A phenylalanine on a strand, flanked by arginines and lysines and close to a helix, marked the site on the target, a WYL domain-containing protein from Candidatus Aeolococcaceae. The binder was an antibody Fv. All structures and outcomes here are a model's predictions, plausible perhaps, but never measured.

Target sequence: MPTHDVTRVIESAVGERQVLRVTYAALDGTTATIEVEPLAIRFNKSKHRVLWVWSRRHGHVEELLWDGIEGAVPTGENFAPRPWIEPES

Starting design: VH: QVQLVQSGAEVKKPGSSVKVSCKASGGSFSSYAISWVRQAPGQGLEWMGGIIIILGTANYAQKFQGRVTITADESTSTAYMELSSLRSEDTAVYYCARSSEAFDGWLSIWGQGTMVTVSS VL: DIQMTQSPSTLSASVGDRVTITCRASRDIDFLLAWYQQKPGKAPKLLIYLADDLESGVPSRFSGSGSGTEFTLTISSLQPDDFATYYCQQFYDYYLLTFGGGTKVEIK

Predicted starting complex, target first:
């Protein structure tokens, strides 16, 4: 579960299109630091709260479980909007 | 137990402004979003806008853009809605309401409503 | 802004009837929809969130269904306490909300 400070960083980055370095604890027990373009805070089809991101490493949209986000730091880079990107419906 | 308590009824003249307060008690104010919803007599619910408290940013329905200002004061756990250039069709009950969490878009807690009457 | 259209505007029903109210969105909103009940002189009360999740304390005769653009609120066996006006509300973006026009459920 992200802290209030981490939550503020993420919400600001979504609104201002800031690239984030996110510390994420995956369900398989691994923790990684990943660089992402944060797109939206949404519910996925299983009704879990997620951060919807463009993964720069993998080159596609991914969902980070909100409760798995342990940290977030702006990289200082902004990203351009990708208007053709839609979450899976 | 979280409650939203609104300021009392107001009677206003056309062309004036009204500012309605919404004080939250029994919870963590900074973690939520507050919406303002009005209802004219015999009519449906109309979302006017809302504020995401932790960000301090307000968003408005297009119909009210330019006439409504929504603010919050974290030190008093109070949100405000100000509607300017009042007309008779602004006569309504004005509700504040909040989500359970900041990103929940549904409104689980509602204030008691504030009647605003605009007449000459 | 996302438009929400409710139908019917008014319906007449008797205690014990199965009541169905429909809400249509102007675009795909996934399951990001809530239902409210309102009685005269009172604030709305949340019934259902995320299309089909029942709020705590709401009787199990209320249920929601749907996704995408079409949603339904069902009352399986109408009770005297259920004569009220019902509203749907979309929250596809959590910061930009829209209500439907309402459905008044009256005694037949």
């Amino acid at each position: 579960m992200p802290t209030h400070d981490v939550t503020r960083v993420i919400e600001s980055a979504v609104g201002e299109r800031q690239v984030l370095r996110v510390t994420y604890a995956a369900l398989d027990g691994t923790t990684a630091t990943i660089e992402v373009e944060p797109l939206a805070i949404r519910f996925n089809k299983s009704k879990h709260r997620v951060l919807w991101v463009w993964s720069r490493r993998h080159g596609h949209v991914e969902e980070l479980l909100w409760d798995g986000i342990e940290g977030a730091v702006p990289t200082g880079e902004n990203f351009a909007p990708r208007p053709w990107i839609e979450p899976e419906s | 137990q979280v409650q939203l308590v609104q300021s009392g009824a107001e009677v206003k003249k056309p062309g004036s402004s009204v500012k309605v307060s919404c004080k939250a008690s029994g919870g963590s104010f900074s973690s939520y979003a507050i919406s303002w919803v009005r209802q004219a007599p015999g009519q449906g619910l109309e979302w006017m806008g809302g504020i995401i408290i932790i960000l301090g940013t307000a968003n408005y329905a297009q119909k009210f853009q330019g006439r409504v200002t929504i603010t919050a004061d974290e030190s008093t756990s109070t949100a405000y809605m100000e509607l300017s250039s009042l007309r008779s069709e602004d006569t309504a009950v004005y509700y504040c309401a909040r989500s359970s969490e900041a990103f929940d878009g549904w409104l689980s807690i509602w204030g008691q409503g504030t009647m605003v009457t605009v007449s000459s | 802004d996302i438009q929400m259209t409710q139908s019917p505007s008014t319906l007449s029903a008797s205690v014990g009837d199965r009541v169905t109210i429909t809400c249509r969105a102007s675009r795909d909103i996934d399951f990001l929809l809530a239902w409210y009940q309102q009685k005269p002189g009172k604030a709305p009360k949340l019934l259902i969130y995320l299309a089909d999740d029942l709020e705590s304390g709401v009787p199990s005769r209320f249920s929601g269904s749907g996704s995408g653009t079409e949603f339904t609120l069902t009352i399986s066996s109408l009770q005297p306490d259920d004569f009220a006006t019902y509203y749907c509300q979309q929250f596809y973006d959590y910061y930009l909300l829209t209500f439907g026009g309402g459905t008044k459920v009256e005694i037949k």

Numbering is sequential along each chain. Binder residues carry the label VH or VL, and unlabelled residues belong to the target.

The first variant combined VH L55Y and VH F103Q. VH L55 had rested against E11, while VH F103 lay among T7, E11, I41, R49 and W66. Relative to the start, predicted affinity was greatly lowered, and no reliable binding pose emerged. Putting a polar amide into a partly hydrophobic patch was a plausible cause, though the two substitutions were not separated.

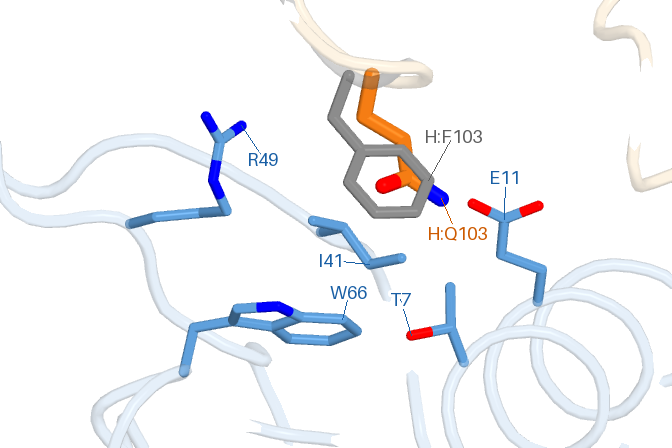
VH F103Q laid onto the earlier design's pose, with the old side chain gray, the new one orange and target T7, E11, I41, R49 and W66 blue. Throughout, dashed lines are the polar contacts of just the one model drawn; some don't hold up in repeat predictions, and the text doesn't count them.

VH S30G and VL D28G removed a serine side chain that grazed H4 and an aspartate with no lasting target contact. For modelled binding, the pair was about neutral, and the starting design was retained. VH G30 still grazed H4, VL G28 made no steady contact, and VH I54 gained a backbone hydrogen bond to R8. Neither side chain seemed to have contributed much.

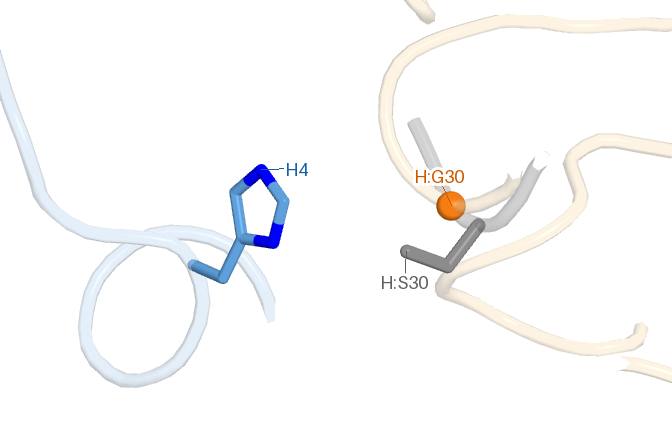
VH S30G beside target H4.

VL D52Y and VL Y94I replaced an aspartate salt-bridged to K47 and a tyrosine that brushed I41. This variant was predicted to bind far more loosely than the start. Its placement was uncertain, but the loss of a charge partner for K47 offered a likely explanation.

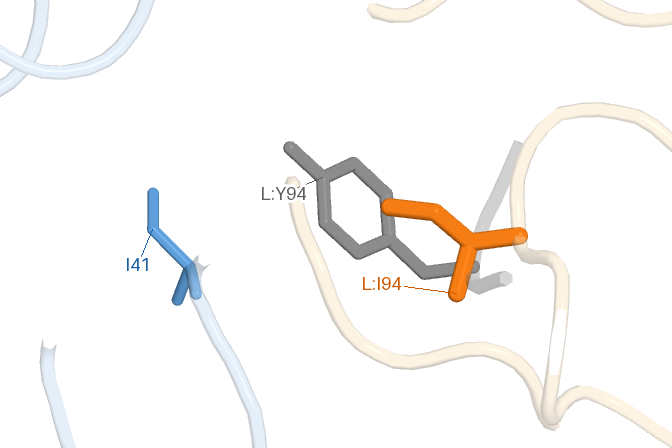
VL Y94I laid onto the earlier design's pose, beside target I41.

Next came VH F103D and VH D104M, altering the ring that lay against I41 and W66 and the neighbouring salt bridge to R49. Computed affinity fell far below that of the start, with no dependable pose. Shifting the acid along the loop may have both cost the bridge and forced a charge against nonpolar surface.

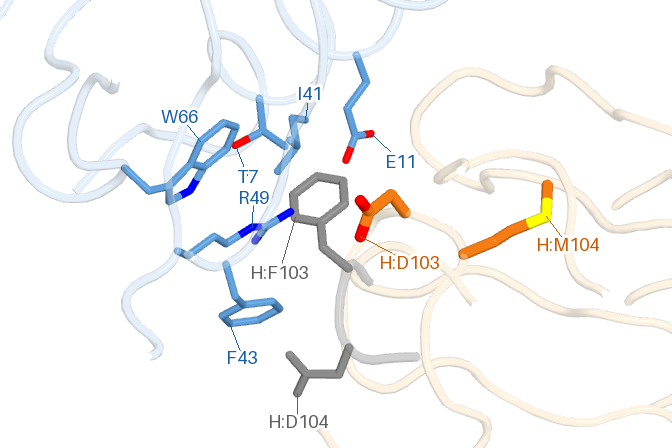
VH F103D and VH D104M with target T7, E11, I41, F43, R49 and W66.

VH I54R and VH F103I changed the residue lying against H4 and R8, along with the same ring. For predicted binding, the pair was strongly detrimental compared with the start. New contacts could not be assigned. Arginine may have been repelled by R8, and isoleucine, although hydrophobic, may have had an unsuitable shape.

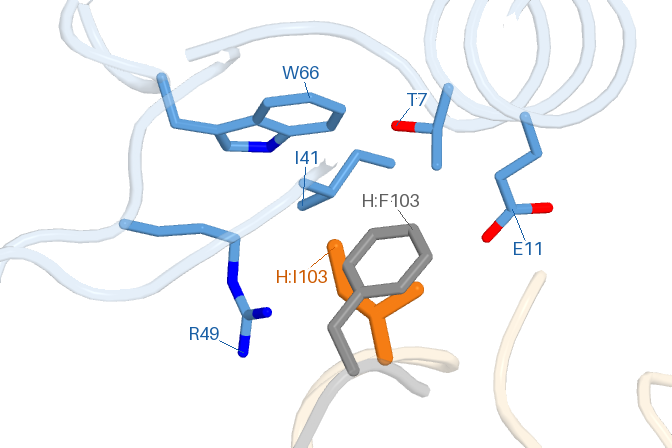
VH F103I among target T7, E11, I41, R49 and W66.

VH F103V and VL Y94F altered two neighbours of I41, one close and one marginal. The expected binding was much looser than at the start, and the model found no convincing arrangement. Valine, branched at its beta carbon like isoleucine, perhaps filled the patch poorly, although the missing tyrosine hydroxyl could also have mattered.

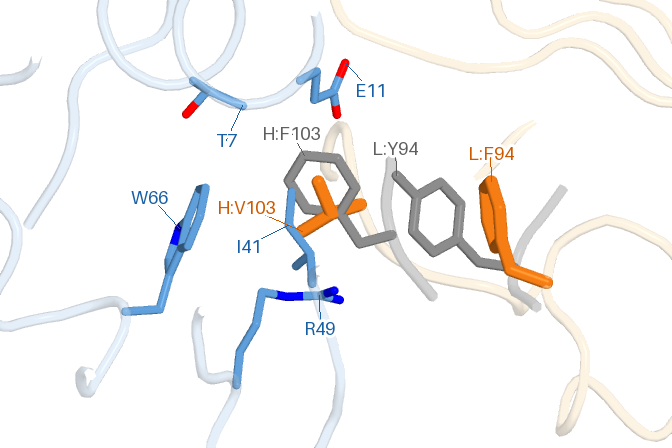
VH F103V and VL Y94F with target T7, E11, I41, R49 and W66.

VH I54L and VH F103L placed leucines at the contact with H4 and R8 and in the patch around I41 and W66. Predicted affinity was raised, and this became the best design so far. VH L54 lay against H4 and T7 with a backbone hydrogen bond to R8. VH L103 gave up T7 and E11, kept I41 and W66, and made a backbone hydrogen bond to R49. Leucine, like phenylalanine, branches farther from the backbone than isoleucine or valine, which may have suited this patch, but the gain could have come from either substitution.

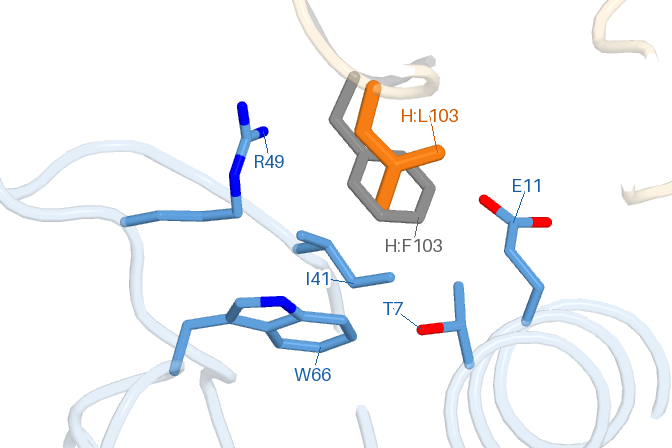
VH F103L among target T7, E11, I41, R49 and W66.

With both leucines carried forward, VL L50I and VL D52Y were tried. VL L50 had touched F43 and K47 and made a backbone hydrogen bond to the latter, the salt-bridge partner of VL D52. For modelled binding, the pair was highly detrimental, leaving no trustworthy pose. This second setback involving VL D52Y suggested that the acid mattered, without clearing the isoleucine.

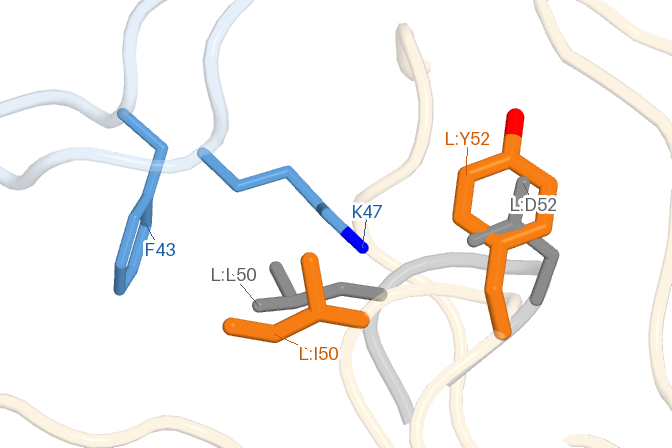
VL L50I and VL D52Y beside target F43 and K47.

VH L103Y and VL Y94E replaced the leucine on I41 and W66 and a tyrosine that by now hydrogen-bonded to E11. The prediction was far looser binding than for the best design so far, with the geometry unresolved. Glutamate would probably repel E11, and a hydroxyl at VH 103 may have been hard to accommodate.

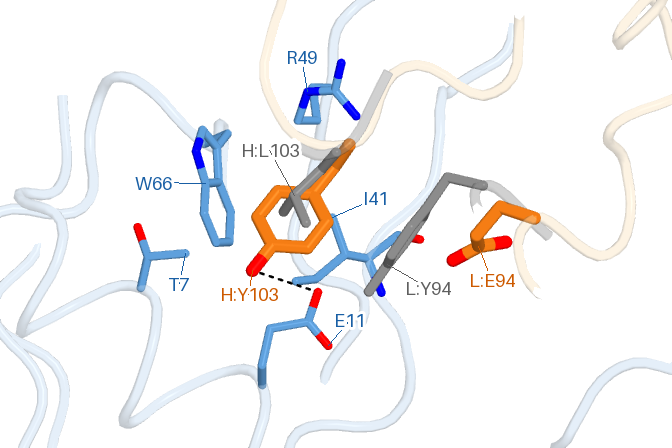
VH L103Y and VL Y94E with target T7, E11, I41, R49 and W66.

The next pair was VH S30Y, at the glancing contact with H4, and VL L32K, where leucine had leaned on F43. Computed affinity dropped sharply from the best design so far, and the Fv could not be placed with confidence. Lysine plausibly weakened a hydrophobic contact while bringing positive charge near R42, though the added bulk in VH could have contributed.

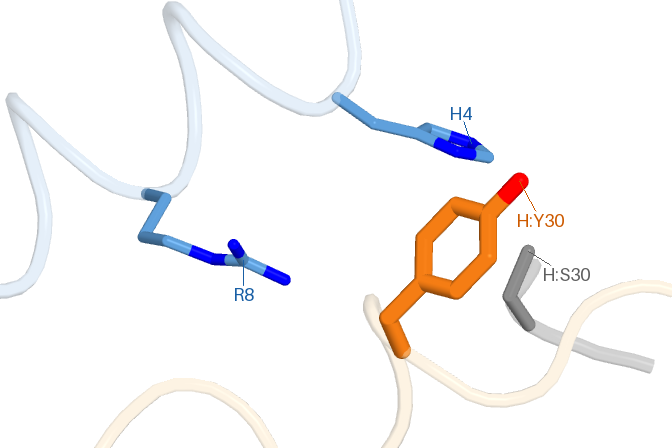
VH S30Y near target H4 and R8.

VL D53H and VL Y94S changed the other acid bridging to K47 and the hydrogen-bond partner of E11. Their predicted effect on binding was severely detrimental. No clear pose resulted, but histidine would lack the negative charge, and serine was probably too short to reach E11.

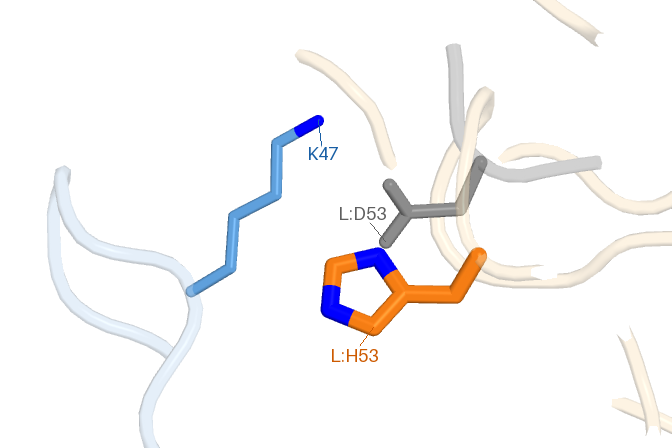
VL D53H beside target K47.

VL R27H and VL F31W replaced an arginine that skimmed E88 and a ring that contacted F43, N44, K45 and K47. Binding was expected to be looser than for the best design so far. VL H27 had no steady contact, and VL W31 kept only N44 and K45, although VL Y92 now met R42. The larger indole perhaps could not settle against F43 and K47.

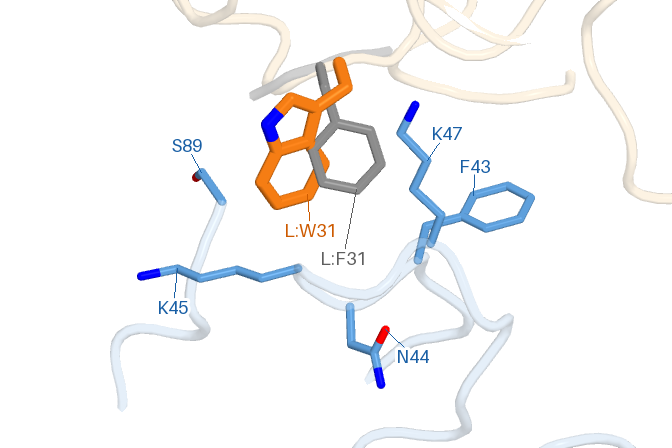
VL F31W with target F43, N44, K45, K47 and S89.

VH D104T and VL D53E altered the salt-bridge partners of R49 and K47, respectively. Relative to the best design so far, modelled affinity was greatly lowered, and the pose was indeterminate. Threonine removed a charge, whereas glutamate only lengthened a side chain, so the former was the likelier cause, though neither was tested alone.

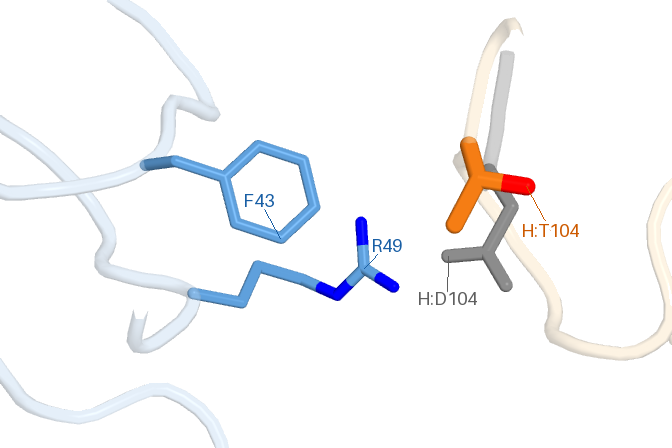
VH D104T near target F43 and R49.

VL L32Y and VL L50M exchanged two leucines that lay on F43, the second also touching K47. For predicted binding, the pair was beneficial, and both were kept. VL Y32 covered R42 and F43, hydrogen-bonding to R42 and to the backbone of F43. VL M50 preserved its predecessor's contacts, while VL Y92 gained packing and a backbone hydrogen bond with R42. Tyrosine may have helped by adding polar bonds without giving up nonpolar surface, though methionine's share was unknown.

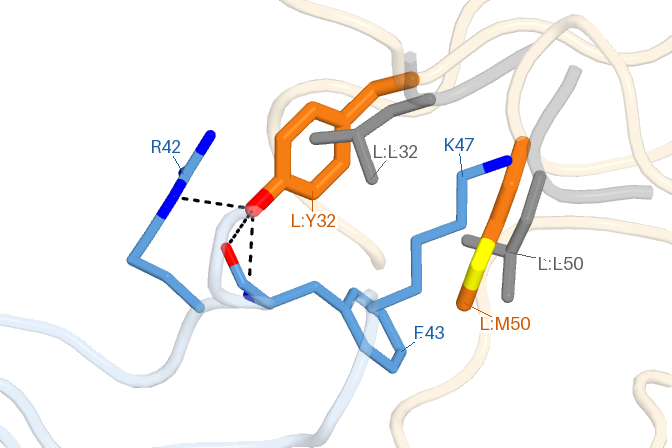
VL L50M and VL L32Y with target R42, F43 and K47.

On that background, VL D30I and VL Y92N replaced an aspartate salt-bridged to K45 and the tyrosine against R42. The variant was predicted to bind more tightly than the best design so far, and took its place. VL I30 lay against E86, VL N92 kept the backbone bond to R42 and traded packing for another hydrogen bond, and VL Y32 now bonded to E86. This rearranged network apparently outweighed the lost salt bridge.

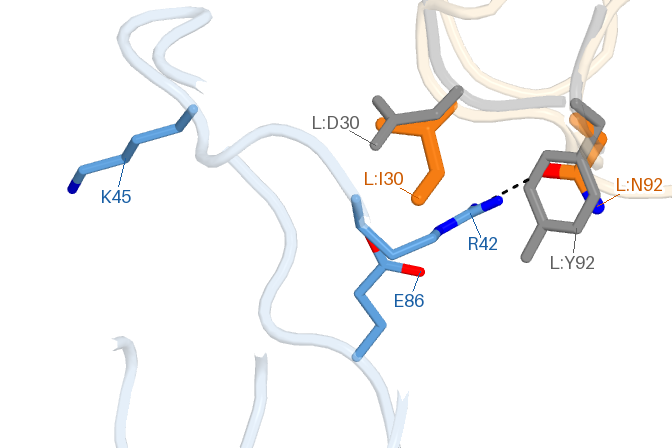
VL Y92N and VL D30I with target R42, K45 and E86.

That last variant was the best overall, with a confidently modelled interface and far better predicted binding than the start. It carried VH I54L and VH F103L, together with VL D30I, VL L32Y, VL L50M and VL Y92N.

Final design: VH: QVQLVQSGAEVKKPGSSVKVSCKASGGSFSSYAISWVRQAPGQGLEWMGGIIILLGTANYAQKFQGRVTITADESTSTAYMELSSLRSEDTAVYYCARSSEALDGWLSIWGQGTMVTVSS VL: DIQMTQSPSTLSASVGDRVTITCRASRDIIFYLAWYQQKPGKAPKLLIYMADDLESGVPSRFSGSGSGTEFTLTISSLQPDDFATYYCQQFNDYYLLTFGGGTKVEIK

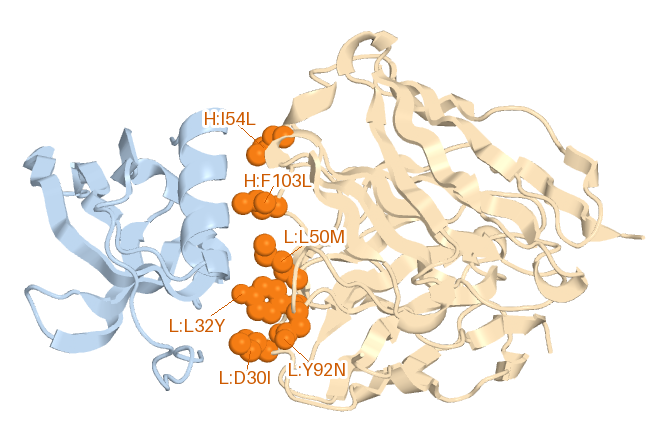
The final complex, with the target pale blue, the binder pale orange and side chains that differ from the start as orange spheres.

The predictions favored a hydrophobic centre bordered by acids and hydrogen bonds, although paired substitutions left individual contributions uncertain. Leucines at VH 54 and VH 55 covered the helix, and leucine at VH 103 met I41 and W66. Around F43 stood VH W106, VL F31, VL Y32 and VL M50. Aspartates at VH 104, VL 52 and VL 53 answered R49 and K47, while VL Y32, VL N92 and VL Y94 supplied hydrogen bonds to E86, R42 and E11, respectively.

The predictions disfavored variants with polar or beta-branched residues at VH 103, positive charges at VH 54 or VL 32, tryptophan at VL 31, or replacements of VL Y94 or those three aspartates. The salt bridge to K45 appeared dispensable, whereas those from the aspartates to K47 and R49 appeared worth preserving.